The target was the inhibitor of vertebrate lysozyme from Amantichitinum ursilacus.

Target sequence: MNRPRIIMTSLLFAASAFCLADNNPLVGQFGHDFTQRKDEPVWEIKKDGAQYQLRSVAPGETAQAAHSLSDAERRKFWQTMSWPEDTSAAAQCVGDSEHMLCFVPAATRQKIDWLKSNKSDYFYYDQAAGVMQAQKVAH

Starting minibinder sequence: SIMERVVKKAKDVVFVTKMYNNVAGWYRQAVKEGNKKDAAKYKSQADYFGGQIDINSAILIDLIKEAA

Folding the sequences together gives this model.
């Protein structure tokens, strides 16, 4: 009767492999639903050590400093949006109070009326445009 | 500086205007195709972005006046 031990060992190895092979979900290129083409990148997020940079991909645009949002910063944004306060802890966000990219797991998205119809785990907030479903694009 | 805020807000207006223009184009195509469901959706989205253009343009104008 070694199935539970084998399963636990396999789960442990799978978890270890997942942790070791984990790509930063917040790093890469991202688009939204209102571009001319479906998979057109709009934003690029890079990480250099502990620092993030956020850049519009438009020609001539420069990168701006960004940071991983603290628990307090995420809770403040959730309060501004009137989203259920207890859903902010599962989110990961990078940016600032005016521009941010967030990853929100599907189970948590289902608890947020604005996000529950989204097909993607990503949203982007722009203070001029509001909250938009976002997609990580290839590259 | 006030000029940095002017430039940033001008970029904001351009950003929401591009989204408005894309959705307005999709609206016109949906109307041409008789797709009433998509036309209603795109009109609602265009109305939203049109409002954001107005809001951000008003802020830009105020910043330009402050810089003068």

All structures and outcomes here came from computational prediction, not from an assay.

The first candidate was M19R, in the binder's first helix, where Met19 lay against the target's His32, Phe34 and Met132. The replacement was predicted to weaken binding severely relative to the starting design, which remained the reference. No reliable complex emerged, probably because arginine brought a charge into a largely nonpolar patch with nothing to pair it.

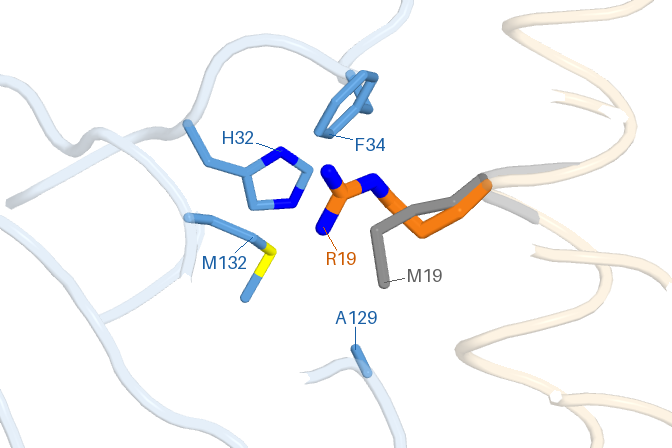
M19R laid onto the earlier pose, with the old side chain in gray, the new in orange, and the target's His32, Phe34, Ala129 and Met132 in blue. Here and below, any dashes link polar atoms that lie close in one sampled model; the text counts only contacts that most of the models share.

K18D reversed the charge of the neighboring Lys18, which had no consistent contact with the target. With it, the binder was expected to bind more avidly, and this candidate became the reference. Asp18 made no lasting contact either, so the contacts did not explain the gain.

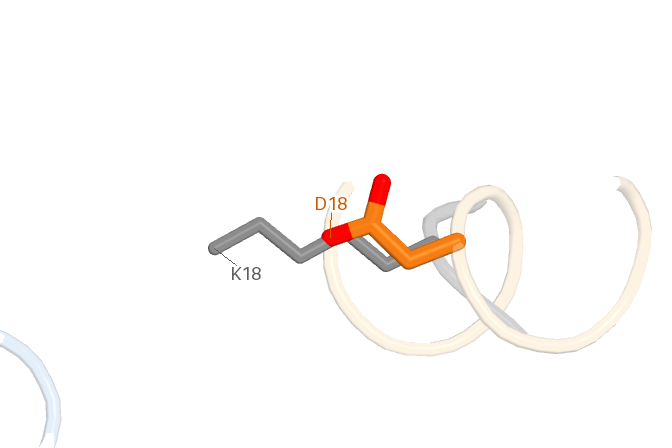
K18D, with no target residue near enough to be drawn.

V16T changed a first-helix valine that rested on the target's Ala128 and Ala129. Relative to the reference, it seemed to disfavor complex formation strongly, and the binder could not be placed with confidence. Threonine is nearly valine's shape, so the likely fault was a hydroxyl facing two alanine methyl groups, which could not repay the cost of stripping away its water.

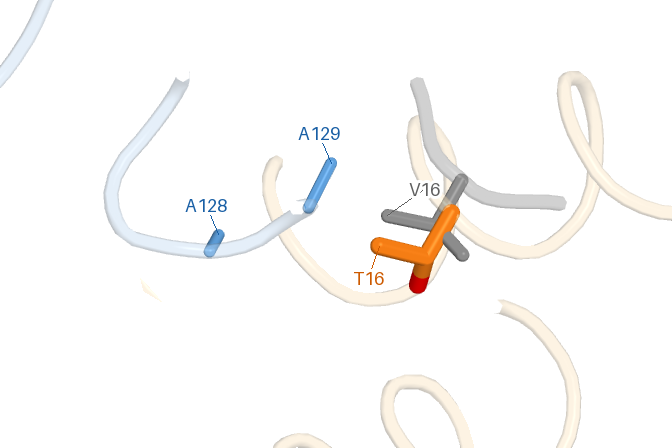
V16T beside the target's Ala128 and Ala129.

In the second helix, Y48K replaced a tyrosine that lay against the target's Ala129 and hydrogen-bonded to its backbone. This variant performed far worse than the reference in the prediction, and its position on the target was uncertain. Lysine can donate hydrogen bonds, but a flexible, charged chain was presumably a poor substitute for a rigid ring that supplied both a contact surface and a well-placed hydroxyl.

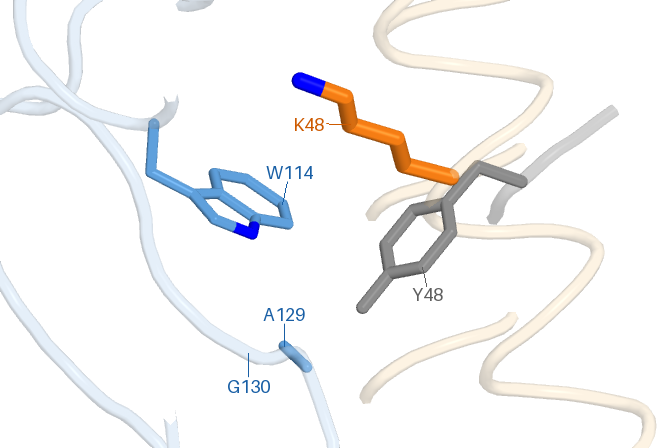
Y48K with the target's Trp114, Ala129 and Gly130.

D12A shortened Asp12 in the first helix, which hydrogen-bonded to the target's Gln127 and touched Ala128, but also sat near the like charge of Asp126. It was predicted to weaken binding. Ala12 only grazed Gln127 and Ala128, and the binder's Asn56 lost its hydrogen bond to the Ala128 backbone. The aspartate's contacts were apparently worth more than any repulsion relieved by removing it.

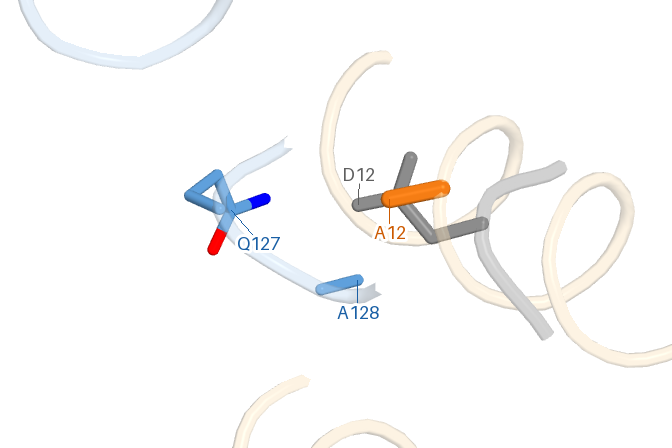
D12A next to the target's Gln127 and Ala128.

V16L returned to the valine over the target's Ala128 and Ala129. With leucine there, the binder was expected to bind more avidly, and the new reference carried K18D/V16L. Leu16 covered the same two alanines, and the binder's Phe15 gained contact with the target's Met132, although Asn56 gave up its hydrogen bond to Ala128. Taken with the threonine result, this suggested a site that wanted hydrocarbon and had room for a little more. Leucine's greater helix propensity may also have helped.

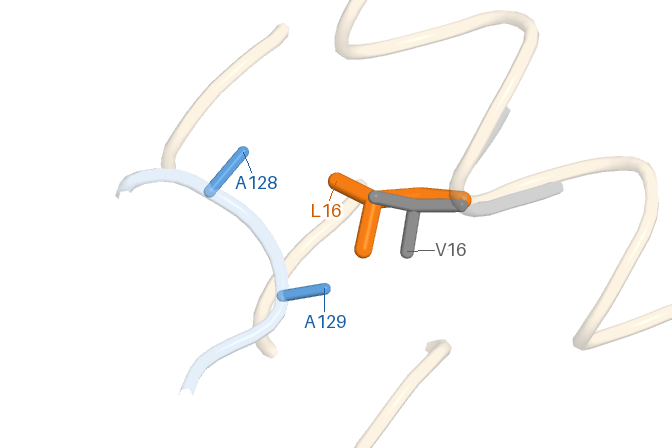
V16L against the target's Ala128 and Ala129.

N22K altered a first-helix asparagine that hydrogen-bonded to the backbone of the target's Phe34 and leaned on Gln36. Relative to the reference, it appeared to disfavor complex formation heavily, leaving no dependable model of the complex. Lysine was probably too long to reproduce a close hydrogen bond to the main chain, and it added a charge besides.

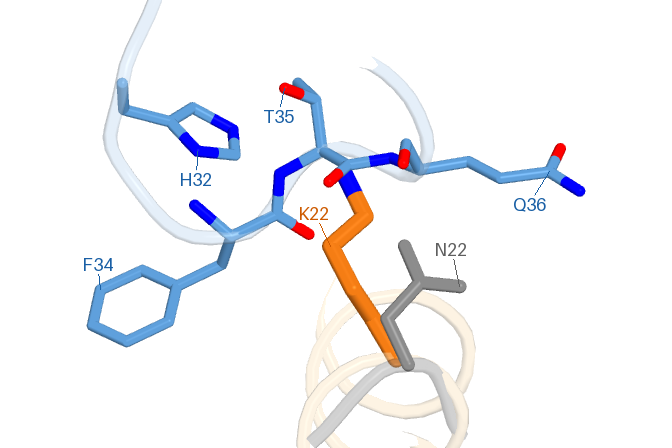
N22K laid onto the earlier pose, with the target's His32, Phe34, Thr35 and Gln36.

M19I revisited the methionine that met the target's His32, Phe34 and Met132. The variant performed on par with the reference in the prediction and was not carried forward. Ile19 kept His32 and Phe34 but no longer reached Met132. Elsewhere, the binder's Lys11 settled against the target's Glu61, while Asn56 lost touch with Ala128. Set beside arginine, isoleucine implied that nonpolar character mattered more here than exact shape.

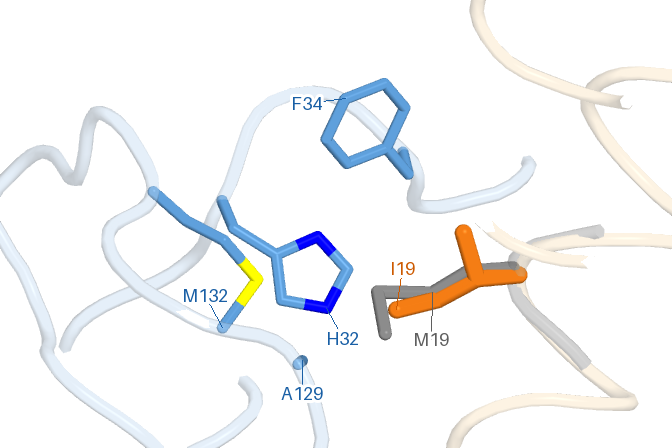
M19I among the target's His32, Phe34, Ala129 and Met132.

K11M removed the charge from Lys11, in the first helix, which formed a salt bridge with the target's Glu61. It was predicted to weaken binding greatly. Met11 found no stable partner, the binder shifted on the target, and its Asn56 came away from Ala128. Methionine retains much of lysine's length, so the ion pair was probably what had helped hold the helix in place.

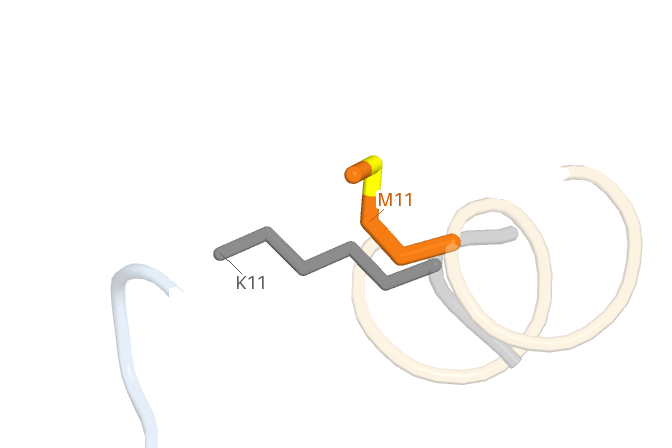
K11M, with the old binder laid onto the new pose and no target residue close enough to show.

Q45Y put an aromatic ring in place of Gln45, a second-helix residue that touched the target's Phe34. With this replacement, the binder was expected to bind much less avidly. Tyr45 still met Phe34, and the only contact lost was between the binder's Asn56 and the target's Ala128. M19I had shed that one without penalty, so the contacts left this drop unexplained.

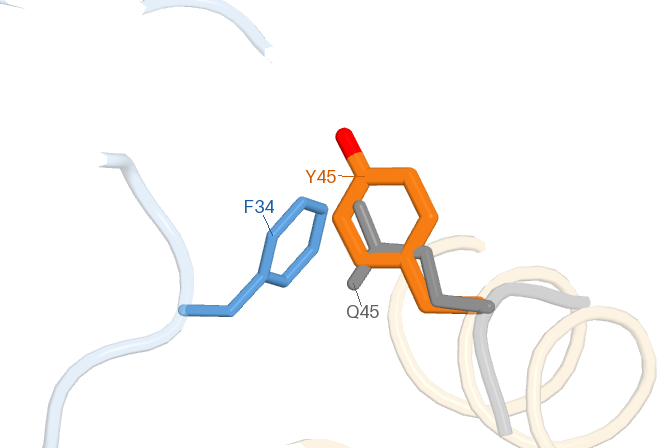
Q45Y alongside the target's Phe34.

F49Y added a hydroxyl to Phe49, another second-helix residue in contact with the target's Phe34. Relative to the reference, it seemed to disfavor complex formation sharply, and no trustworthy binding mode was found. A plausible reading was that the tip of the ring sat in close, nonpolar surroundings, with neither room nor a partner for an oxygen.

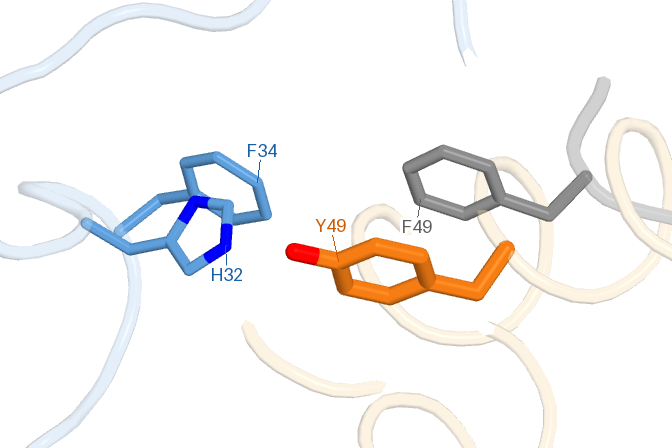
F49Y near the target's His32 and Phe34.

V23Y enlarged Val23, which met the same target Phe34 from the first helix. In the prediction, the variant performed far worse than the reference, with no well-defined complex. The small valine probably left space for the target's ring, and tyrosine may have filled the very recess that Phe34 needed to enter.

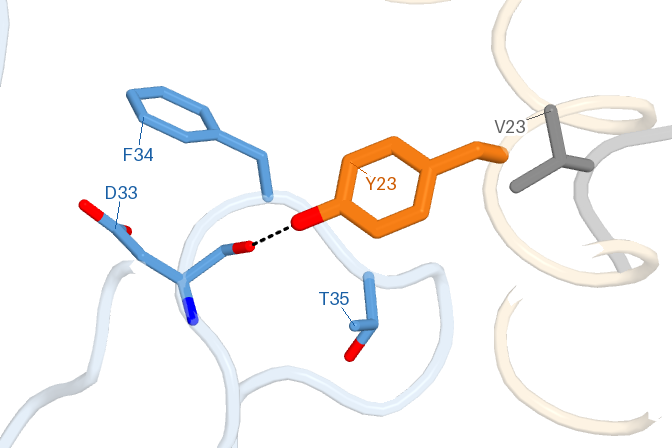
V23Y with the target's Asp33, Phe34 and Thr35.

Q45E exchanged the amide of the binder's Gln45, beside the target's Phe34, for a carboxylate. It was predicted to weaken binding drastically, and the docking became uncertain. With the shape nearly unchanged, a negative charge against the aromatic ring was the likely problem. Since tyrosine had also fared badly, the position seemed to need modest size as well as neutrality.

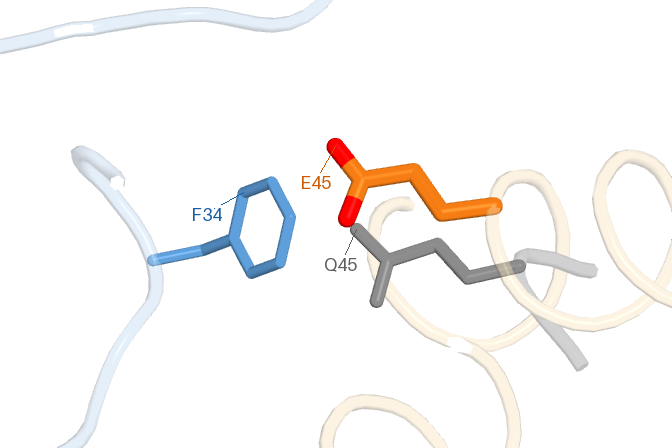
Q45E next to the target's Phe34.

N22T shortened the binder's Asn22, which bonded to the target's Phe34 backbone and touched Gln36. With threonine, the binder was expected to bind far less avidly. Yet Thr22 kept both interactions and made additional contact with Phe34, while only the binder's Asn56 slipped off the target's Ala128. The contacts did not account for the loss. With lysine also disfavored, asparagine's particular reach and geometry may have mattered beyond the mere presence of a hydrogen bond.

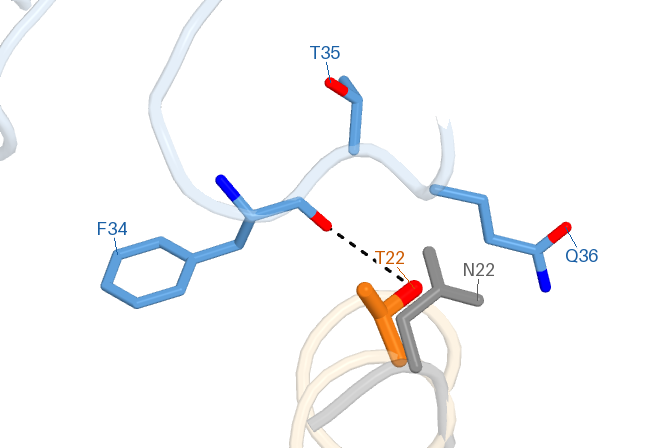
N22T beside the target's Phe34, Thr35 and Gln36.

N56Y replaced the second-helix asparagine that, in the reference, rested against the target's Ala128. It appeared to disfavor complex formation strongly, and the prediction gave no secure placement. Because this contact had proved dispensable in M19I, crowding of the target's loop by the large ring was a likelier cause than the loss of asparagine itself.

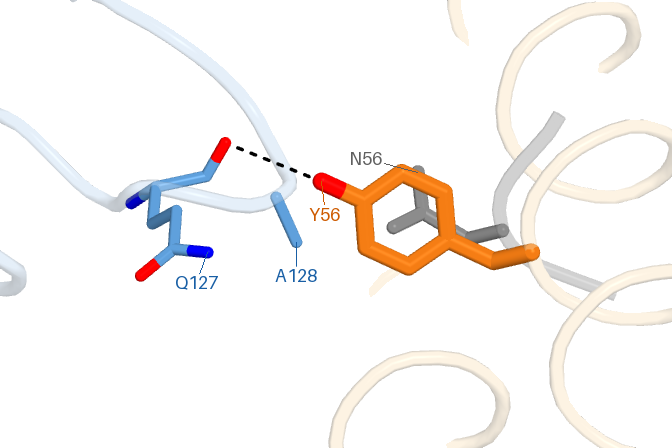
N56Y near the target's Gln127 and Ala128.

K8P placed proline in the first helix, where Lys8 formed a salt bridge with the target's Glu98. The variant performed far worse than the reference in the prediction and yielded no convincing complex. Proline both removes the charge and, lacking a backbone NH, tends to break a helix, and this candidate could not separate the two effects.

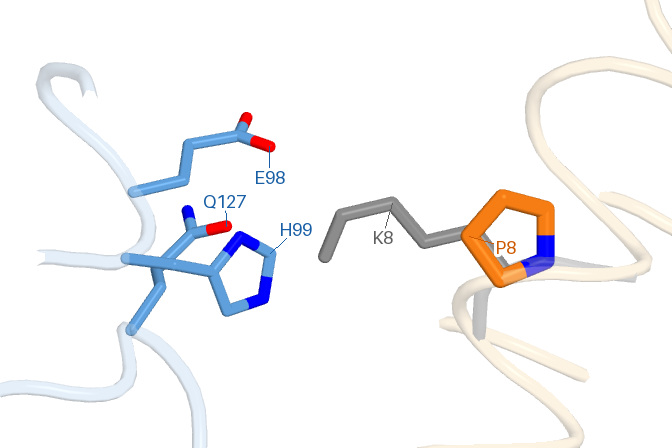
K8P laid onto the earlier pose, with the target's Glu98, His99 and Gln127.

The best design overall was K18D/V16L, which had a confidently modelled interface and was predicted to bind far better than the starting design.

Final sequence: SIMERVVKKAKDVVFLTDMYNNVAGWYRQAVKEGNKKDAAKYKSQADYFGGQIDINSAILIDLIKEAA

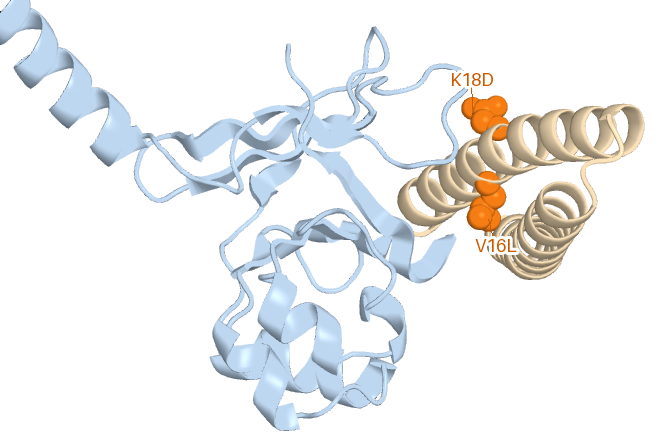
The whole final complex, with the target in pale blue, the binder in pale orange and the side chains that differ from the start as orange spheres.

The predictions favored a binder that gathered closely around the target's Phe34 and covered its Ala128 and Ala129. Around Phe34, that meant a nonpolar methionine or isoleucine at binder position 19, a small valine at 23, phenylalanine at 49 and a neutral glutamine at 45. Over the two alanines, leucine was the best residue tried at 16. The binder's Phe15 and Trp26 extended the nonpolar surface, toward the target's Trp43 and Met132 and its Phe34 and Thr35 respectively, though neither was varied.

The favored polar residues were equally specific. The binder's Asn22, Tyr48 and the untested Gln52 bonded to the target's backbone at Phe34, Ala129 and Ala128, and its Lys8 and Lys11 paired with the target's Glu98 and Glu61. Aspartate was preferred to alanine at binder position 12 despite the nearby acid, and to lysine at 18 for reasons the contacts did not reveal. The predictions argued against new charges or hydroxyls in the nonpolar contacts, tyrosine in place of smaller side chains at 23, 45 and 56, proline within the first helix, and giving up the salt bridge at 11.